Client: The target is a ubiquitin-like domain of human ISG15: GWDLTVKMLAGNEFQVSLSSSMSVSELKAQITQKIGVHAFQQRLAVHPSGVALQDRVPLASQGLGPGSTVLLVVDKC

The starting antibody Fv, numbered sequentially along each chain and marked H: or L: to distinguish its residues from the target's, is: VH: QITLKESGPTLVKPTQTLTLTCTVSGFSLTSYAVNWIRQPPGKALEWLGVILLDGDQFYNAAFMSRLTITKDNSKNQVVLTMNNMDPVDTATYYCARTDVLILDFAFDYWGQGTLVTVSS VL: DIQMTQSPSSLSASVGDRVTITCKASQDIRKKLAWYQQKPGKAPKLLIYDASTRFTGVPDRFSGSGYGTDFTFTISSLQPEDIATYFCQQYRQFPLTFGQGTKLEIK

Structure prediction before any mutation:
């Protein structure tokens, strides 16, 4: 496993522990468990390229690895 | 009064590095994000990147290899550096702010823009 | 990248007319869409964000609607000062992308 840093627009951040086989959907489920926001509210972009994470592509193939940071933007209800 | 103003060279030769400064007034760079956007003559606007409140940057991947955005909160300045300029980079360059917490990534105030011409 | 296709590219209308401009996104952007007004030699001005919310100080004659991929911008009664280029911008994901614009002229 490895830790991903999730940074929010207000500047706060948290860690999510991941496995190498984890999908974006599973990442979003982990974020839901951590901060209580539904997956459809979550927009995730790789830092610093800005590339949006795609649900059907493994995390590792989207440029993420140990020490990576993603930006989370949470849609308001 | 909220203002943004782009300054820098208006003529750049191919292969040179462009440096533009956005000087802001009426708001704090610790509270608002600043974007760089350009418009080539007769074409759609192109987003280049953003520097967020905490100094993190995000770039358009098409330009990321030659693009750097930095800021100095105390000087109210945001700086765009773009390497290896080419005539296709001729455009009007704008800086624009966003209240990312309220407006997401819509741009509420823009600078007047500065035309940068890239030619020999 | 999300492409924004705006139509028409130009239009001519009389004072008092209802004017409608459309944007189509190449993929679902929900309501993450803004509309701007840009007069020649001037900076763009934000009119609408979140597809339908007017920005502070924007007159009631400007409105927006849509969700997903199809969006509409309307001027309910055209005024002489509304001559400008109008364009949309998506902010569902990076890179932020823009429509090519609609040039509005008075007949």

Consultant: All structures and changes in binding here are predictions, not measurements.

Client: Should H:Gln57 to Ala bind worse than the starting design?

Consultant: No, it is predicted to bind better, and becomes the incumbent. Either residue at this CDR-H2 position only grazes His47 and Pro48. The benefit may be indirect: neighbouring H:Asp56 gains a hydrogen bond to His47, although H:Leu101 loses contact with Leu9.

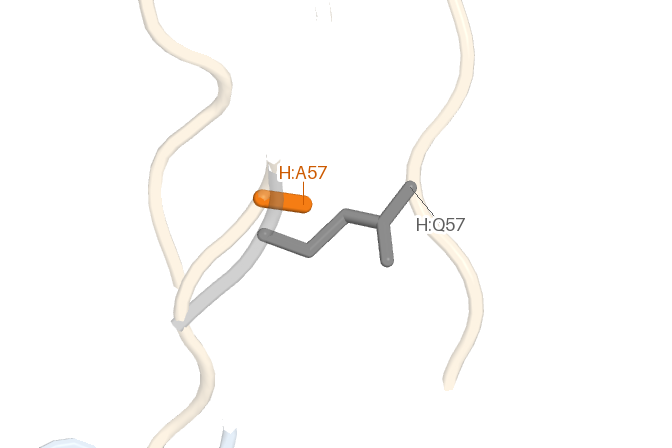
H:Gln57 to Ala, old side chain gray and new orange, with no target residue (blue in other close-ups) near enough to draw. Throughout, dashed lines are the polar contacts of just the one model drawn; the discussion ignores those that don't recur across predictions.

Client: Would ordering H:Phe58 to Ile, H:Asp104 to Tyr, L:Arg30 to Ile and L:Tyr91 to Asp together give me a better binder?

Consultant: No, a worse one is expected. The salt bridges from H:Asp104 to Arg43, and from L:Arg30 and L:Lys32 to Asp75, disappear, though L:Arg92 picks up Asp75. H:Ile58 also misses Pro48. Lost charge pairing is a plausible cause, but no single mutation can be blamed.

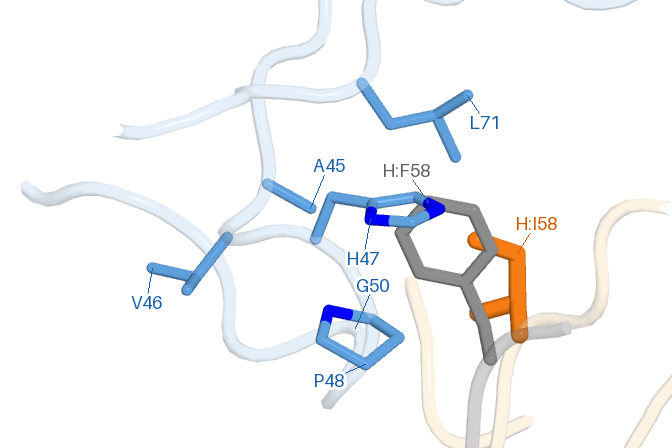
H:Phe58 to Ile, with His47, Pro48, Gly50 and Leu71.

Client: Is it true that H:Phe105 to Trp would leave binding unaffected?

Consultant: No, predicted binding drops sharply. Both rings rest against Leu9 from CDR-H3, so that contact doesn't explain it. The larger indole may fit poorly, and elsewhere H:Asp54 leaves Gly11 and sits near the similarly charged Glu13.

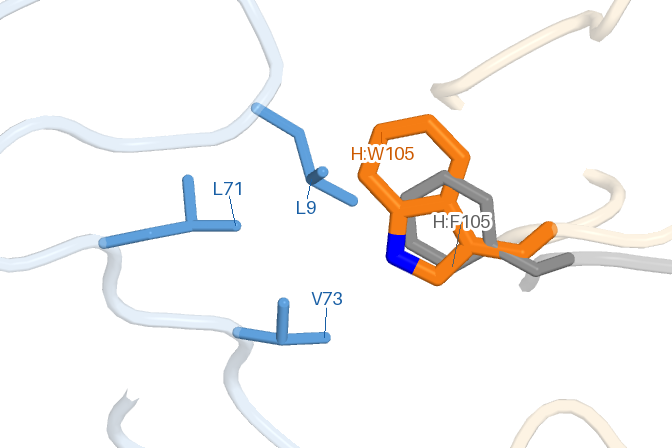
H:Phe105 to Trp, with Leu9, Leu71 and Val73.

Client: How does H:Leu103 to Ile alter the interaction?

Consultant: The modelled interaction is essentially unaltered, so the incumbent stays. Neither side chain makes lasting contact with the target, which probably explains the tolerance at this CDR-H3 position.

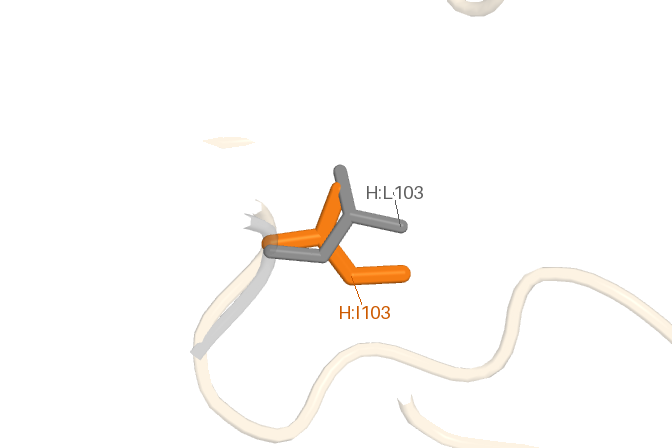
H:Leu103 to Ile, with no target residue close enough to show.

Client: How would you characterise the impact of H:Ile102 to Thr, L:Lys32 to Tyr, L:Arg92 to Lys and L:Gln93 to Val on the bound state?

Consultant: It is predicted to be destabilised. L:Tyr32 lies against Arg43 but offers Asp75 a hydrogen bond in place of a salt bridge. L:Lys92 keeps the backbone hydrogen bond to Arg43 but loses arginine's packing there. H:Thr102 remains without stable contact, and L:Val93 still meets Ala52. A looser hold around Arg43 and Asp75 may be responsible, though the mutations aren't separated.

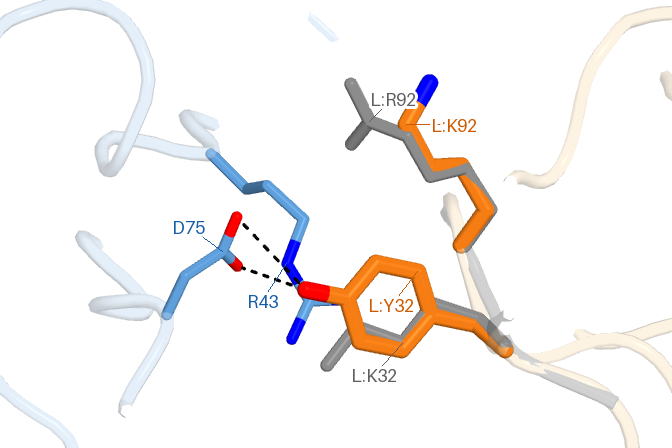
L:Lys32 to Tyr and L:Arg92 to Lys, with Arg43 and Asp75.

Client: Should a mutant with H:Leu52 to Ser, H:Asp56 to His, L:Tyr91 to Glu and L:Phe94 to Ser bind worse than the incumbent?

Consultant: Yes, far worse by prediction, with no reliable bound arrangement. In the incumbent, H:Leu52 touches Leu9, L:Phe94 covers Gly50 and Leu71, H:Asp56 pairs with Lys7, and L:Tyr91 makes a backbone hydrogen bond to Arg43. Removing nonpolar surface and a complementary charge together may be too much.

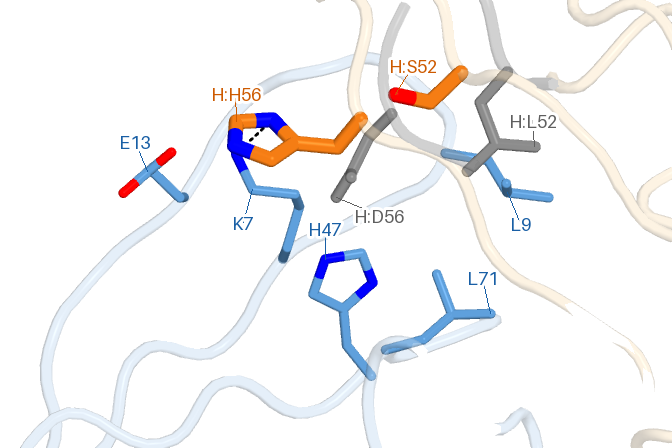
H:Asp56 to His and H:Leu52 to Ser, with Lys7, Leu9, His47 and Leu71.

Client: Would combining H:Ala57 to Thr, H:Leu103 to Ile, H:Asp104 to Glu and L:Lys32 to Asn give me a better binder?

Consultant: Yes, a better one is predicted, and it becomes the incumbent. H:Glu104 keeps the salt bridge to Arg43 without aspartate's closeness to Asp75. L:Asn32 removes a positive charge beside Arg43 and gives up its bridge to Asp75, which L:Arg92 takes over. H:Thr57 only brushes Pro48, and H:Ile103, neutral earlier on its own, has no lasting contact. Less repulsion is a reasonable inference, but the credit belongs to the set.

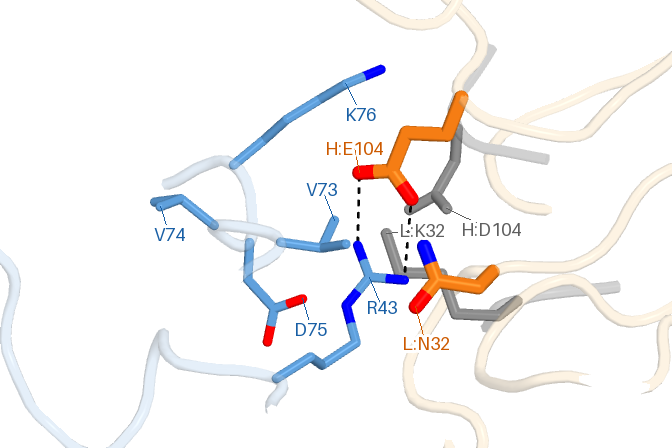
H:Asp104 to Glu and L:Lys32 to Asn, with Arg43, Val73 and Asp75.

Client: Would L:Arg92 to Lys alone leave binding unaffected?

Consultant: No, computed binding falls steeply. Lysine in this CDR-L3 position keeps the packing and backbone hydrogen bond with Arg43 but loses the salt bridge to Asp75, while L:Arg30 lets go of Phe40. Arginine's reach and broad guanidinium group seem to matter beyond its charge.

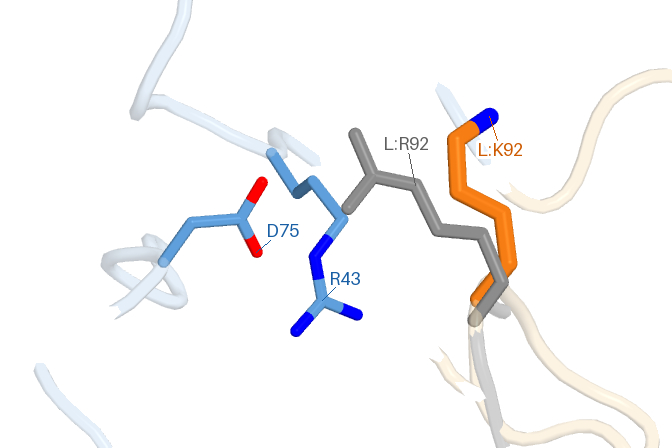
L:Arg92 to Lys, with Arg43 and Asp75.

Client: What does H:Leu52 to Trp do to the interaction?

Consultant: The predicted interaction is greatly diminished. This CDR-H2 leucine only skims Leu9 in the incumbent, and the mutant has no dependable pose to interpret. There may simply be no room for tryptophan.

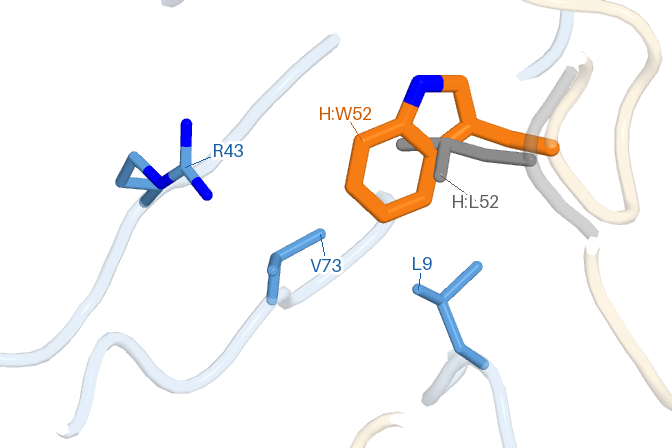
H:Leu52 to Trp, with the old binder laid onto the new pose beside Leu9, Arg43 and Val73.

Client: How does L:Asp50 to Phe affect the bound state?

Consultant: The modelled complex is destabilised. The CDR-L2 aspartate forms a salt bridge with Lys76, whereas phenylalanine merely leans on it. H:Leu101 gains contacts and H:Asp56 loses some, but the simplest reading is that packing doesn't replace this charge pair.

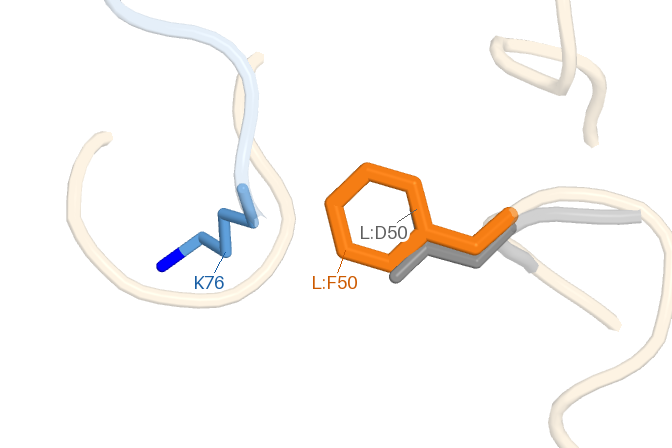
L:Asp50 to Phe, with Lys76.

Client: Should H:Tyr59 to Ser bind worse than the incumbent?

Consultant: No, it is expected to bind about the same, and isn't carried forward. Both residues make only glancing contact with Ser49, suggesting that this CDR-H2 ring contributes little.

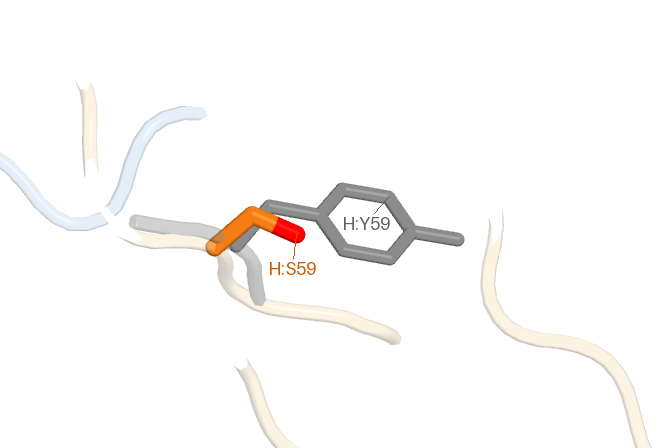
H:Tyr59 to Ser, with no target residue close enough to show.

Client: Would I get a better binder from H:Asp54 to Trp, H:Thr57 to Val, L:Arg30 to Trp and L:Phe94 to Asn?

Consultant: No, the prediction is far worse, with no trustworthy pose. The mutations remove the charges pairing H:Asp54 with Lys7 and L:Arg30 with Asp75, plus the L:Phe94 ring against Gly50; H:Thr57 has little contact to lose. These losses or the added bulk could each contribute.

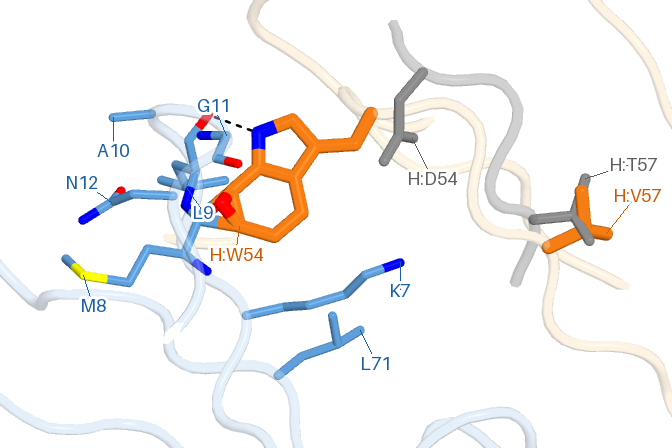
H:Asp54 to Trp and H:Thr57 to Val, with Lys7 through Asn12 and Leu71.

Client: Is binding unaffected by H:Asp54 to Gly, H:Glu104 to Asp, L:Asn32 to Lys and L:Gln93 to Val?

Consultant: No, predicted binding drops heavily, and the new contacts are too uncertain to read. Glycine cannot form a salt bridge with Lys7, and the reversions may restore repulsion near Arg43 and Asp75. The effect of replacing L:Gln93, which touches Ala52, can't be separated from these.

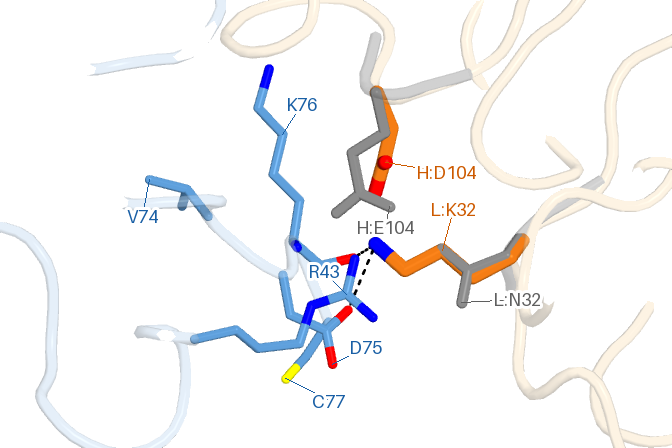
H:Glu104 to Asp and L:Asn32 to Lys, with the old binder laid onto the new pose beside Arg43, Asp75 and Lys76.

Client: How does H:Glu104 to Tyr alter the interaction?

Consultant: The computed interaction is much diminished. Tyrosine lies along Val73 through Lys76 and hydrogen-bonds to the backbone of Val74 and Lys76, but forfeits the salt bridge to Arg43. That pairing appears to be worth more than the wider contact.

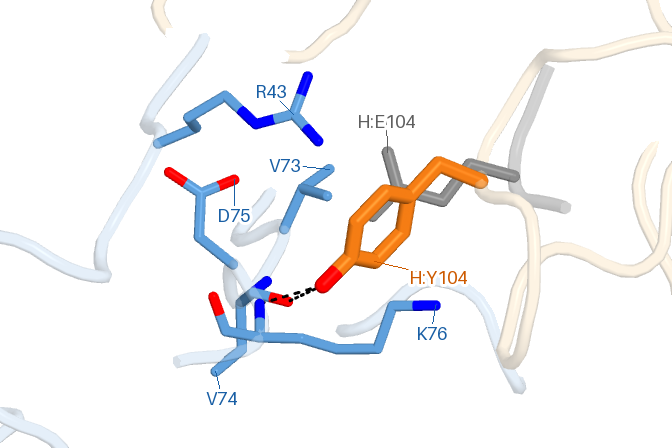
H:Glu104 to Tyr, with Arg43 and Val73 through Lys76.

Client: What is the impact of H:Phe105 to Leu on the bound state?

Consultant: It is predicted to be stabilised, making this mutant the incumbent. Leucine still sits against Leu9, while H:Leu52 now settles against Leu9, H:Val100 against Ala10 and H:Glu104 against Val73. Given tryptophan's result, a smaller nonpolar residue may let its neighbours approach more closely.

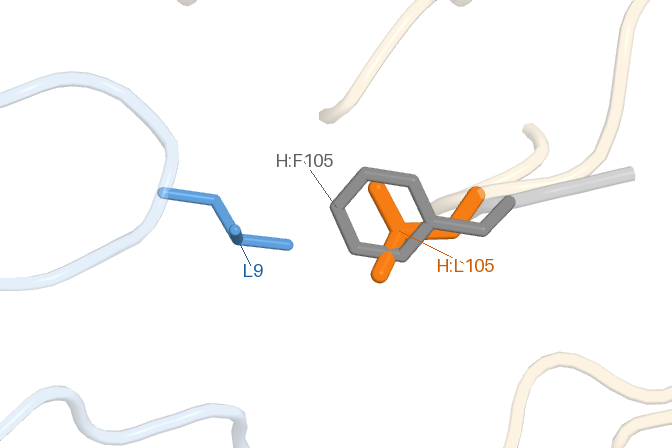
H:Phe105 to Leu, with Leu9.

Client: Which design ranks best overall?

Consultant: That incumbent, predicted to bind far better than the start. It carries H:Gln57 to Thr, H:Leu103 to Ile, H:Asp104 to Glu, H:Phe105 to Leu and L:Lys32 to Asn: VH: QITLKESGPTLVKPTQTLTLTCTVSGFSLTSYAVNWIRQPPGKALEWLGVILLDGDTFYNAAFMSRLTITKDNSKNQVVLTMNNMDPVDTATYYCARTDVLIIELAFDYWGQGTLVTVSS VL: DIQMTQSPSSLSASVGDRVTITCKASQDIRKNLAWYQQKPGKAPKLLIYDASTRFTGVPDRFSGSGYGTDFTFTISSLQPEDIATYFCQQYRQFPLTFGQGTKLEIK

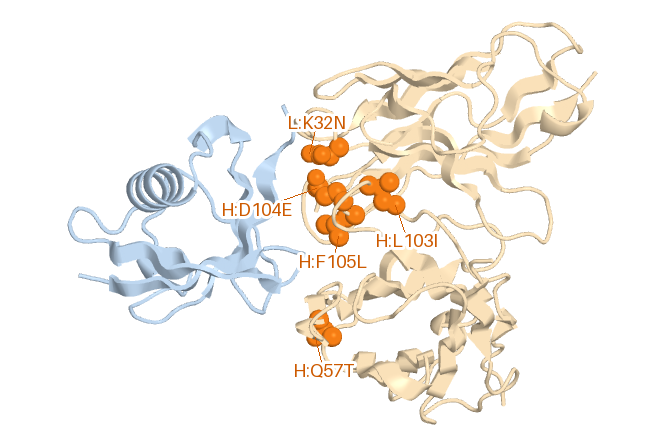
The final complex, target pale blue and binder pale orange, with side chains that differ from the start as orange spheres.

Client: What does this target want from a binder?

Consultant: The predictions favour matched charges around a snug nonpolar contact. That means acids at H:54 and H:56 for Lys7, glutamate at H:104 for Arg43, aspartate at L:50 for Lys76, and arginines at L:30 and L:92 for Asp75. Single mutations support H:104, L:50 and L:92; the others rest on contacts and combined mutants. Leucines at H:52 and H:105 suit Leu9, and, less certainly, phenylalanines at H:58 and L:94 suit the loop from His47 to Gly50.

They argue against tryptophan beside Leu9, trading salt bridges for aromatic packing, lysine at L:92, and probably extra like charges near Arg43 and Asp75. H:59 and H:103, with little target contact, look more forgiving.